Interface edits in a nanobody designed against an ester cyclase

The target is an ester cyclase, or possibly one domain of it. The site combines a helical face, carrying both nonpolar and charged side chains, with the loops that flank it. The binder is a nanobody (VHH), whose three variable loops are CDR1, CDR2 and CDR3. All structures and binding outcomes described here are computed, not measured.

Target sequence: MATATEKNAALLRTAYQRLQSGDLDACVELLTENFIANVPGTPDPLHGREIWRLGAQAMLEGFPDLQVDVEDMFSVHDKVAVRVHFRGTHQGTFQGVAATHRPVGFRSIELYRIEGDRIAEEWVAPDLMSLMQQISPPSGP

Starting nanobody: QLQLVESGGGLVQAGGSMRLSCAASRNFTFPGAGWHRQAPGKQRELVAKIIVGRTDYADSVKGRFTISRDNTKNTVYLQMNSLKVEDTAVYYCAARAIFTGQEYWGQGTQVTVSS

Modelled complex:
Amino acid sequence: MATATEKNAALLRTAYQRLQSGDLDACVELLTENFIANVPGTPDPLHGREIWRLGAQAMLEGFPDLQVDVEDMFSVHDKVAVRVHFRGTHQGTFQGVAATHRPVGFRSIELYRIEGDRIAEEWVAPDLMSLMQQISPPSGP
Amino acid sequence: QLQLVESGGGLVQAGGSMRLSCAASRNFTFPGAGWHRQAPGKQRELVAKIIVGRTDYADSVKGRFTISRDNTKNTVYLQMNSLKVEDTAVYYCAARAIFTGQEYWGQGTQVTVSS
Repeated sequence: MATATEKNAALLRTAYQRLQSGDLDACVELLTENFIANVPGTPDPLHGREIWRLGAQAMLEGFPDLQVDVEDMFSVHDKVAVRVHFRGTHQGTFQGVAATHRPVGFRSIELYRIEGDRIAEEWVAPDLMSLMQQISPPSGP
Repeated sequence: QLQLVESGGGLVQAGGSMRLSCAASRNFTFPGAGWHRQAPGKQRELVAKIIVGRTDYADSVKGRFTISRDNTKNTVYLQMNSLKVEDTAVYYCAARAIFTGQEYWGQGTQVTVSS
């Protein structure tokens, strides 16, 4: 019988697997209706499952071959902490930057709050500085 | 360089209507956007904002202005009805990038309401 903490960790592994497969409808099904996204640089949290979909869609448009490697994960009470490595190829426009076709990789440290069998809240800290540097001049060919 | 471009401003008679548009110069993802205005000698004030699933309005424009979004064109609109002379201002579009929170502003478009 799996413990609550084991079930919570498994939930996040499933979420990352669905993200990597590009099945965003399946990803959103794992989120509560009242999902809350905490993103660096934003003064207030963002509300709604569609906020997550918007971000994930933007990432997959830029990097349609996105690969997700969970490097570390632990769960305590209703929280799951994850250290994750994202990899892909810059094959589409990402945040105003046209495709460079360069391979990219960056890490994120993420915290999730679980309610029942669903993800209710995220605090994410992706290394976007590194990502943007990898796809920006003068680091081009 | 990313730019937000406002259009649709100009001169209109009191009681009339006008529609402002705001588009990003490049394909860019924003969770939301807003319209602000600044009348001569006044501080810039938020008029309307739209963030996925929610809209919010300044009290002075509720019931007269409507913010909307066309996701297929990555464009945000401000429909202004029953315009008053007091609505005369430079109107600015602003948006915040989804990943970094970086705030971008347009150059502004003049709206002048004549009696």

Numbering runs sequentially along each chain and follows no antibody scheme. Residues belong to the binder unless marked as the target's. Each candidate is made from the current lead, initially the starting nanobody, and compared with it.

The first candidate, R54L with F99Y, scores below the current lead. R54 in CDR2 only grazes target H47, whereas F99 in CDR3 sits among target G55, A58, M59, F94, Q95 and L128. A tyrosine hydroxyl may suit this largely nonpolar pocket poorly, but the candidate has no reliable pose and the edits cannot be separated.

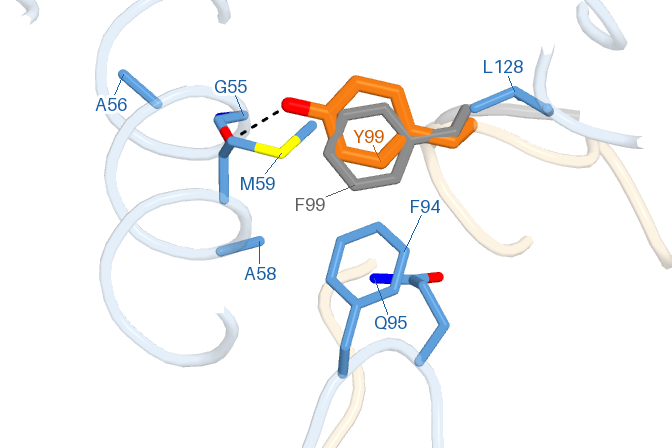
F99Y among target residues including M59, F94 and L128, with the old side chain gray, the new one orange and the target blue. Throughout, dashed lines are the polar contacts of just the one model drawn; the text follows the consensus of the predictions, so the two can differ.

With F28N and A97I, predicted binding is much weaker. F28 in CDR1 lies against target loop residues Q95 and G96, and A97 in CDR3 brushes target Q95. The edits remove an aromatic ring and add branched bulk beside the same loop, but without a dependable pose neither can be singled out.

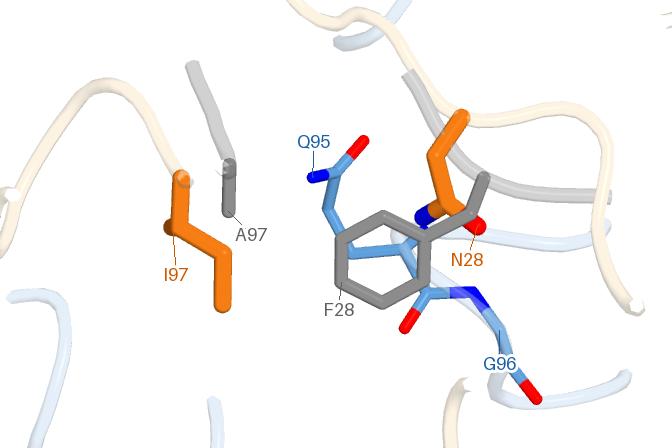
F28N and A97I beside target Q95 and G96, with the candidate overlaid on the earlier pose.

Combining V52I and G101A makes the nanobody far less likely to bind, by the model. V52 in CDR2 rests on target E50 and I51, while G101 in CDR3 skims target P40, G41 and T42. Each edit adds only one carbon. The new placement is uncertain, and the old contacts do not explain so large a loss.

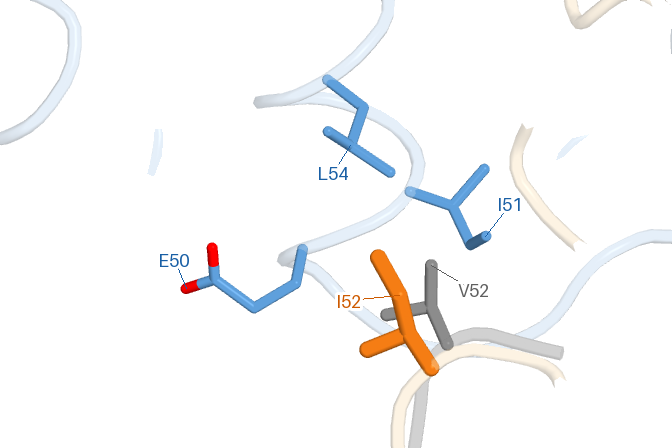
V52I beside target E50, I51 and L54.

With R26L, F28N, P31L and G53D, the modelled interface improves. In CDR1, L26 gives up arginine's hydrogen bond to the target G96 backbone and lies against target T93 and A98. N28 now bonds to that backbone and touches target T93, replacing the phenylalanine's packing. L31 keeps proline's contact with target L46, and position 53 in CDR2 still has no steady partner.

Nearby, N27 shifts its backbone bond from target G96 to T93, T29 switches from target Q95 to E61, and framework L2 meets target G96. The gain plausibly reflects this refitting of CDR1, although no edit is isolated. F28N also appears in the unsuccessful pair with A97I, so its value may depend on context. All four edits are carried forward.

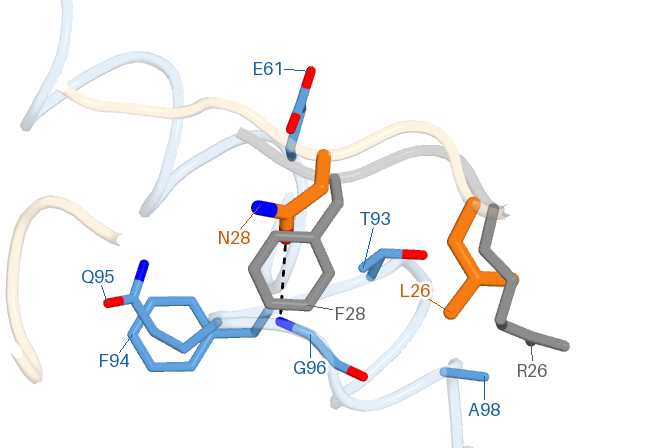
F28N and R26L near target T93, Q95, G96 and A98, with the old binder overlaid on the new pose.

A candidate carrying L26E, T29Y, I98E and G101Q scores far below the current lead. It cannot be placed reliably, so any explanation rests on the old contacts. Glutamate brings charge where L26 meets target T93 and A98, and where I98 in CDR3 meets target L54 and G55. Tyrosine replaces a compact threonine that fits against target L54 and A58 and bonds to target E61. Any of these could be costly, while G101 has only a faint contact with target G41 to lose.

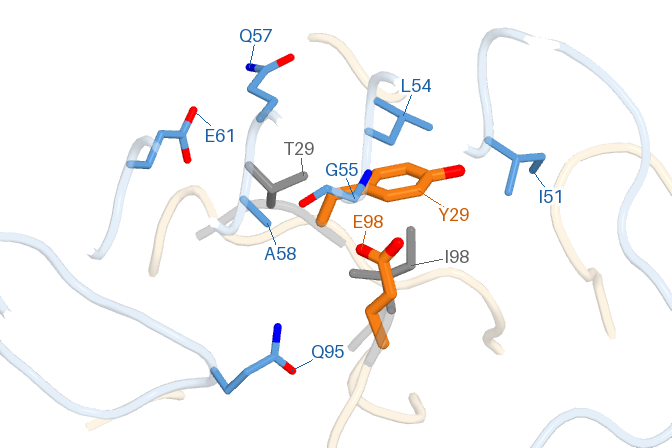
T29Y and I98E near target L54, G55, A58 and E61.

The set N27S, L31I, I98V and F99Y gives weaker predicted binding. S27 bonds to target E61 instead of T93, and I31 reaches target I51 as well as L46. The shorter V98 makes a backbone bond to target Q95 but loses the packing against target L54 and G55. Y99 stays in the pocket, bonding to the target G55 backbone instead of Q95. L26 and N28 also lose their packing on the target loop, and these losses may outweigh the new contacts.

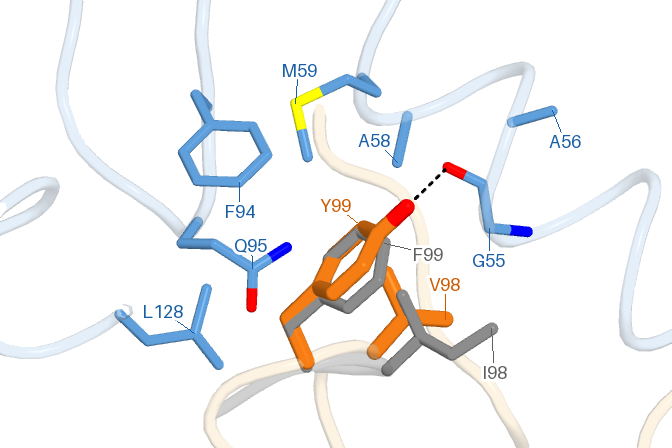
F99Y and I98V near target G55, M59, F94, Q95 and L128.

After L26T, V52F, A97Y and Y104N, the modelled interface deteriorates sharply. The new rings do find partners: F52 touches target E50 and I51, where valine touches target I51 and L54, and Y97 lies on target Q95 and G96. However, T26 has no steady contact, and N104 in CDR3 loses tyrosine's bond to the target Q95 backbone. L2, N27 and N28 also lose contacts with that loop, suggesting that the added packing cannot offset a looser hold there.

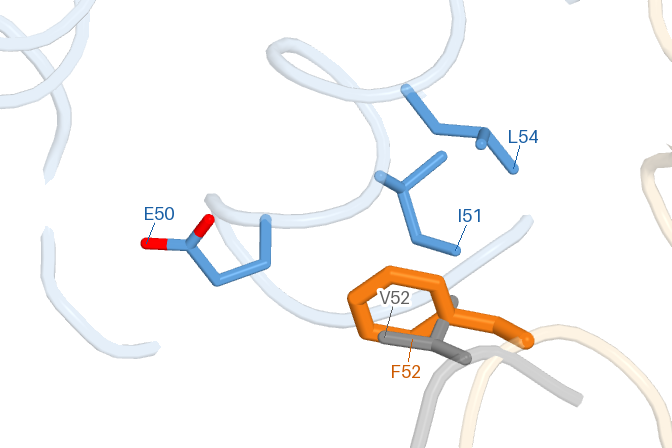
V52F beside target E50, I51 and L54.

Together, N27D, F30Y, I98T and T100A leave predicted binding far weaker. In the current lead, the N27 backbone bonds to target T93, F30 in CDR1 grazes target L54, and T100 in CDR3 touches target Q95 and M132. Alanine would trim that last contact, while threonine at 98 would offer target L54 and G55 less nonpolar surface. No reliable pose is available to check either inference.

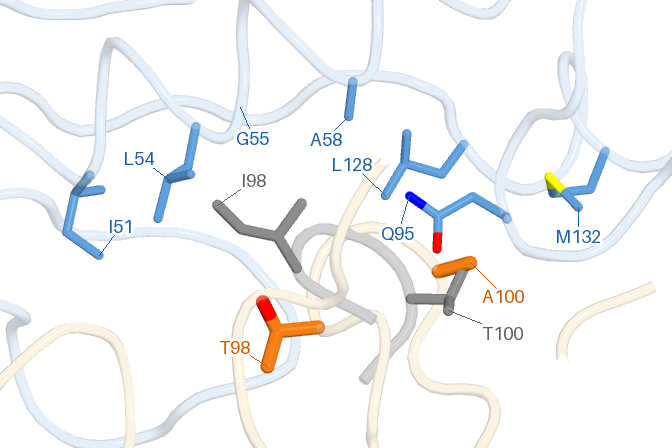
I98T and T100A near target L54, G55, Q95 and M132.

The candidate with L26R, N28F, V52G and D53G is less likely to bind, by the model. Three edits restore starting residues, and much of the starting arrangement returns: R26 bonds to the target G96 backbone, F28 covers target Q95 and G96, and T29 releases target E61. G52 loses valine's packing, and position 53 remains unengaged. The result is consistent with a benefit from L26 and N28, though V52G confounds the comparison.

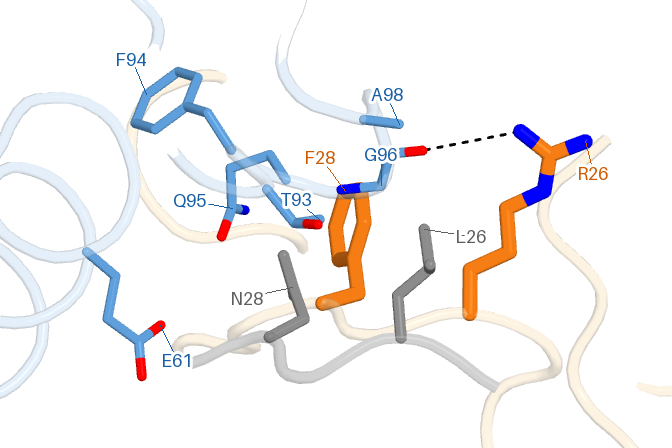
N28F and L26R near target T93, Q95, G96 and A98.

Introducing L26G, N28D, F30Y and L31T yields a candidate that scores far below the current lead. Its pose is uncertain. Glycine removes the side chain lying on target T93 and A98, and aspartate lacks the amide that lets N28 donate a hydrogen bond to the target backbone. Threonine offers target L46 less nonpolar surface, and tyrosine adds a hydroxyl to a ring near target L54. Several CDR1 contacts may therefore suffer at once.

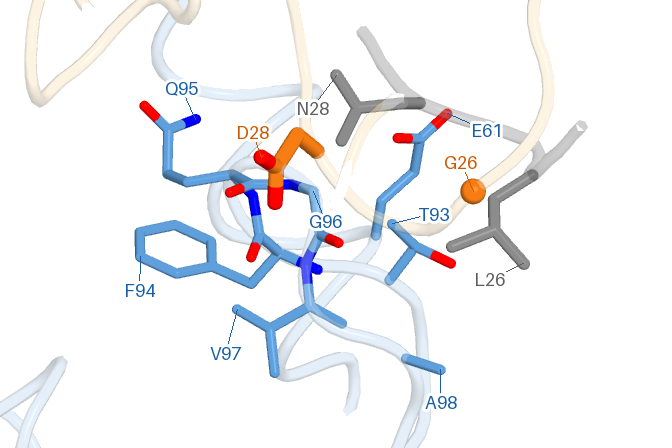
N28D and L26G near target T93, G96 and A98, with the candidate overlaid on the earlier pose.

For N27T with F30N, predicted binding is much weaker. N27 bonds to target T93 through its backbone and F30 hardly reaches target L54, so direct contacts explain little. These side chains may help shape CDR1, but the candidate gives no trustworthy pose to show it.

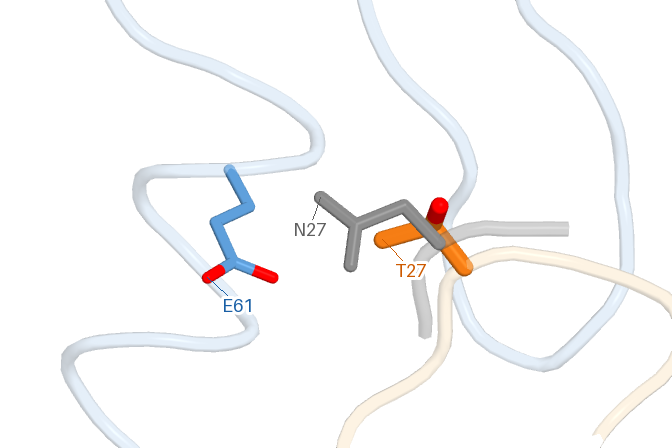
N27T shown with target E61.

The pair N27G and T29V makes the modelled interface deteriorate greatly. Valine resembles threonine in shape and keeps the contacts with target L54 and A58, but it has no hydroxyl, and the bonding to target E61 disappears. G27 loses the backbone bond to target T93, L26 leaves target A98, and N28 moves from target T93 and G96 to Q95. The missing hydroxyl and glycine's flexibility are both plausible causes.

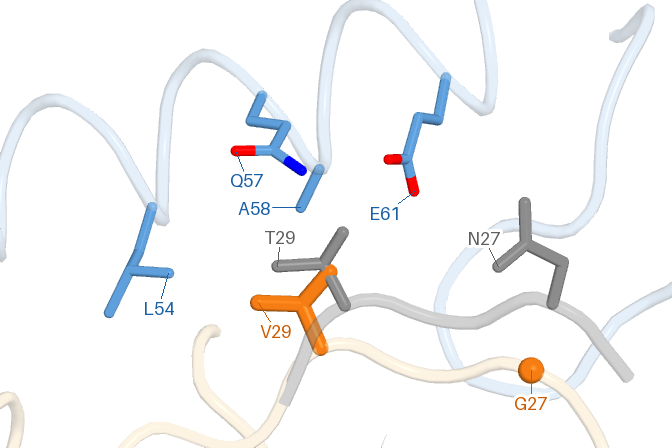
T29V and N27G near target L54, Q57, A58 and E61.

With V52W and I98H, the nanobody is far less likely to bind, by the model. W52 touches target E50, R53 and L54 but loses valine's contact with target I51. The more polar H98 retains target G55 and loses target L54. Poorer coverage of the helix's nonpolar side chains may account for the drop.

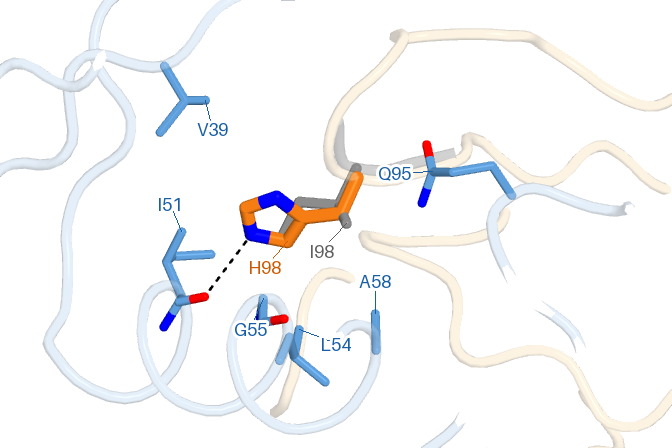
I98H near target V39, I51, L54 and G55.

The candidate combining F30W and G101Q scores above the current lead. W30, like phenylalanine, only grazes target L54, and Q101 lightly touches target P40, G41 and T42, so their own contacts do not explain the gain. Elsewhere, V52 adds target E50, framework N71 touches target L54 and makes a backbone bond to target Q57, and L31 leaves target L46. This suggests a shift in how the nanobody sits. Both edits are carried forward.

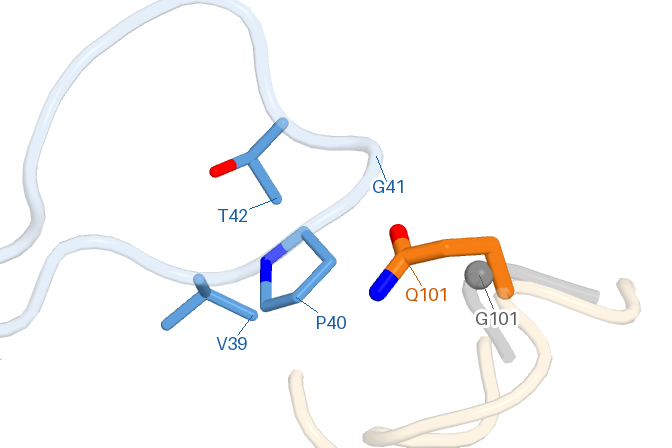
G101Q beside target V39, P40, G41 and T42.

With V52G and I98W, predicted binding is stronger. Where isoleucine's packing is limited to target L54, W98 spans target V39, I51, L54 and G55. It keeps the backbone bond to target Q95 and adds a hydrogen bond to the target I51 backbone. G52 gives up most of valine's contact with the helix, while L31 gains target L46 and I51, binder I51 meets target L46, and N71 leaves target L54. Tryptophan offers a broad nonpolar face with a hydrogen bond donor, and glycine may make room for it, although neither edit is tested alone. Both are kept.

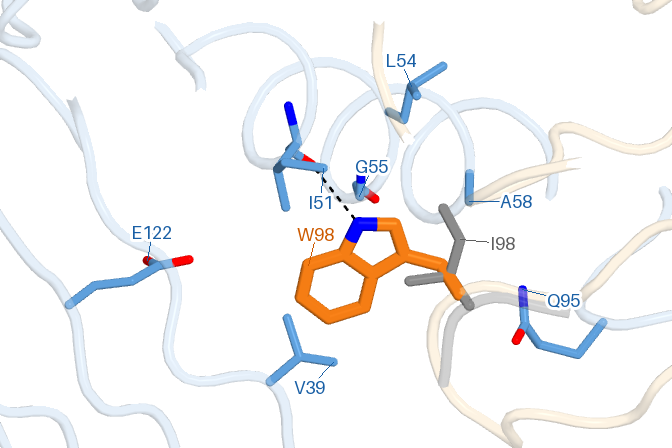
I98W among target residues including V39, I51, L54 and G55.

This candidate is the best overall, scoring far above the starting nanobody with a confidently predicted interface. It carries R26L, F28N, F30W, P31L, V52G, G53D, I98W and G101Q.

Final nanobody: QLQLVESGGGLVQAGGSMRLSCAASLNNTWLGAGWHRQAPGKQRELVAKIIGDRTDYADSVKGRFTISRDNTKNTVYLQMNSLKVEDTAVYYCAARAWFTQQEYWGQGTQVTVSS

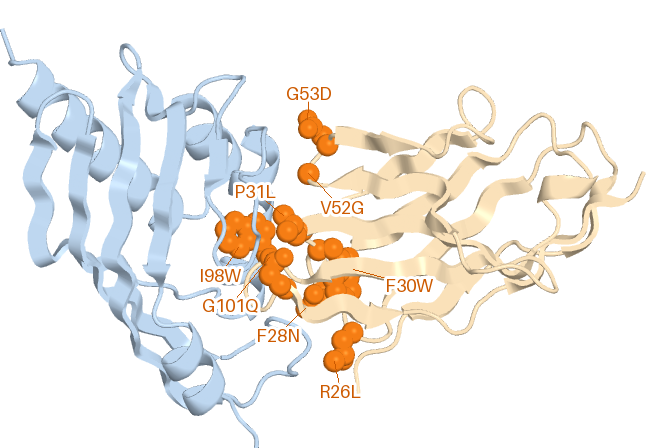
The whole final complex, with the target pale blue, the binder pale orange and side chains that differ from the start as orange spheres.

For this target, the predictions favor an aromatic core in CDR3: W98 across target V39, I51, L54 and G55, paired with glycine at 52, and F99 in the pocket lined by target M59, F94 and L128. The backbone of residues 98 to 100 and the side chain of Y104 hold target Q95 through hydrogen bonds. In CDR1, they favor nonpolar leucines at 26, against target T93 and A98, and at 31, against target L46 and I51. Between these, an amide at 28 bonds to the target loop backbone, and a small hydroxyl-bearing side chain at 29 reaches target Q57 and E61. W30, D53 and Q101 accompany gains, but their separate value is unresolved.

The predictions disfavor candidates with smaller or charged replacements for isoleucine at 98, histidine there, tyrosine at 99, larger side chains than valine at 52, or replacements of L26, N27 or T29. Because every candidate combines edits, these are patterns rather than isolated effects. New contacts elsewhere tend not to improve predicted binding when CDR1 loses its fit against the target loop from T93 to A98.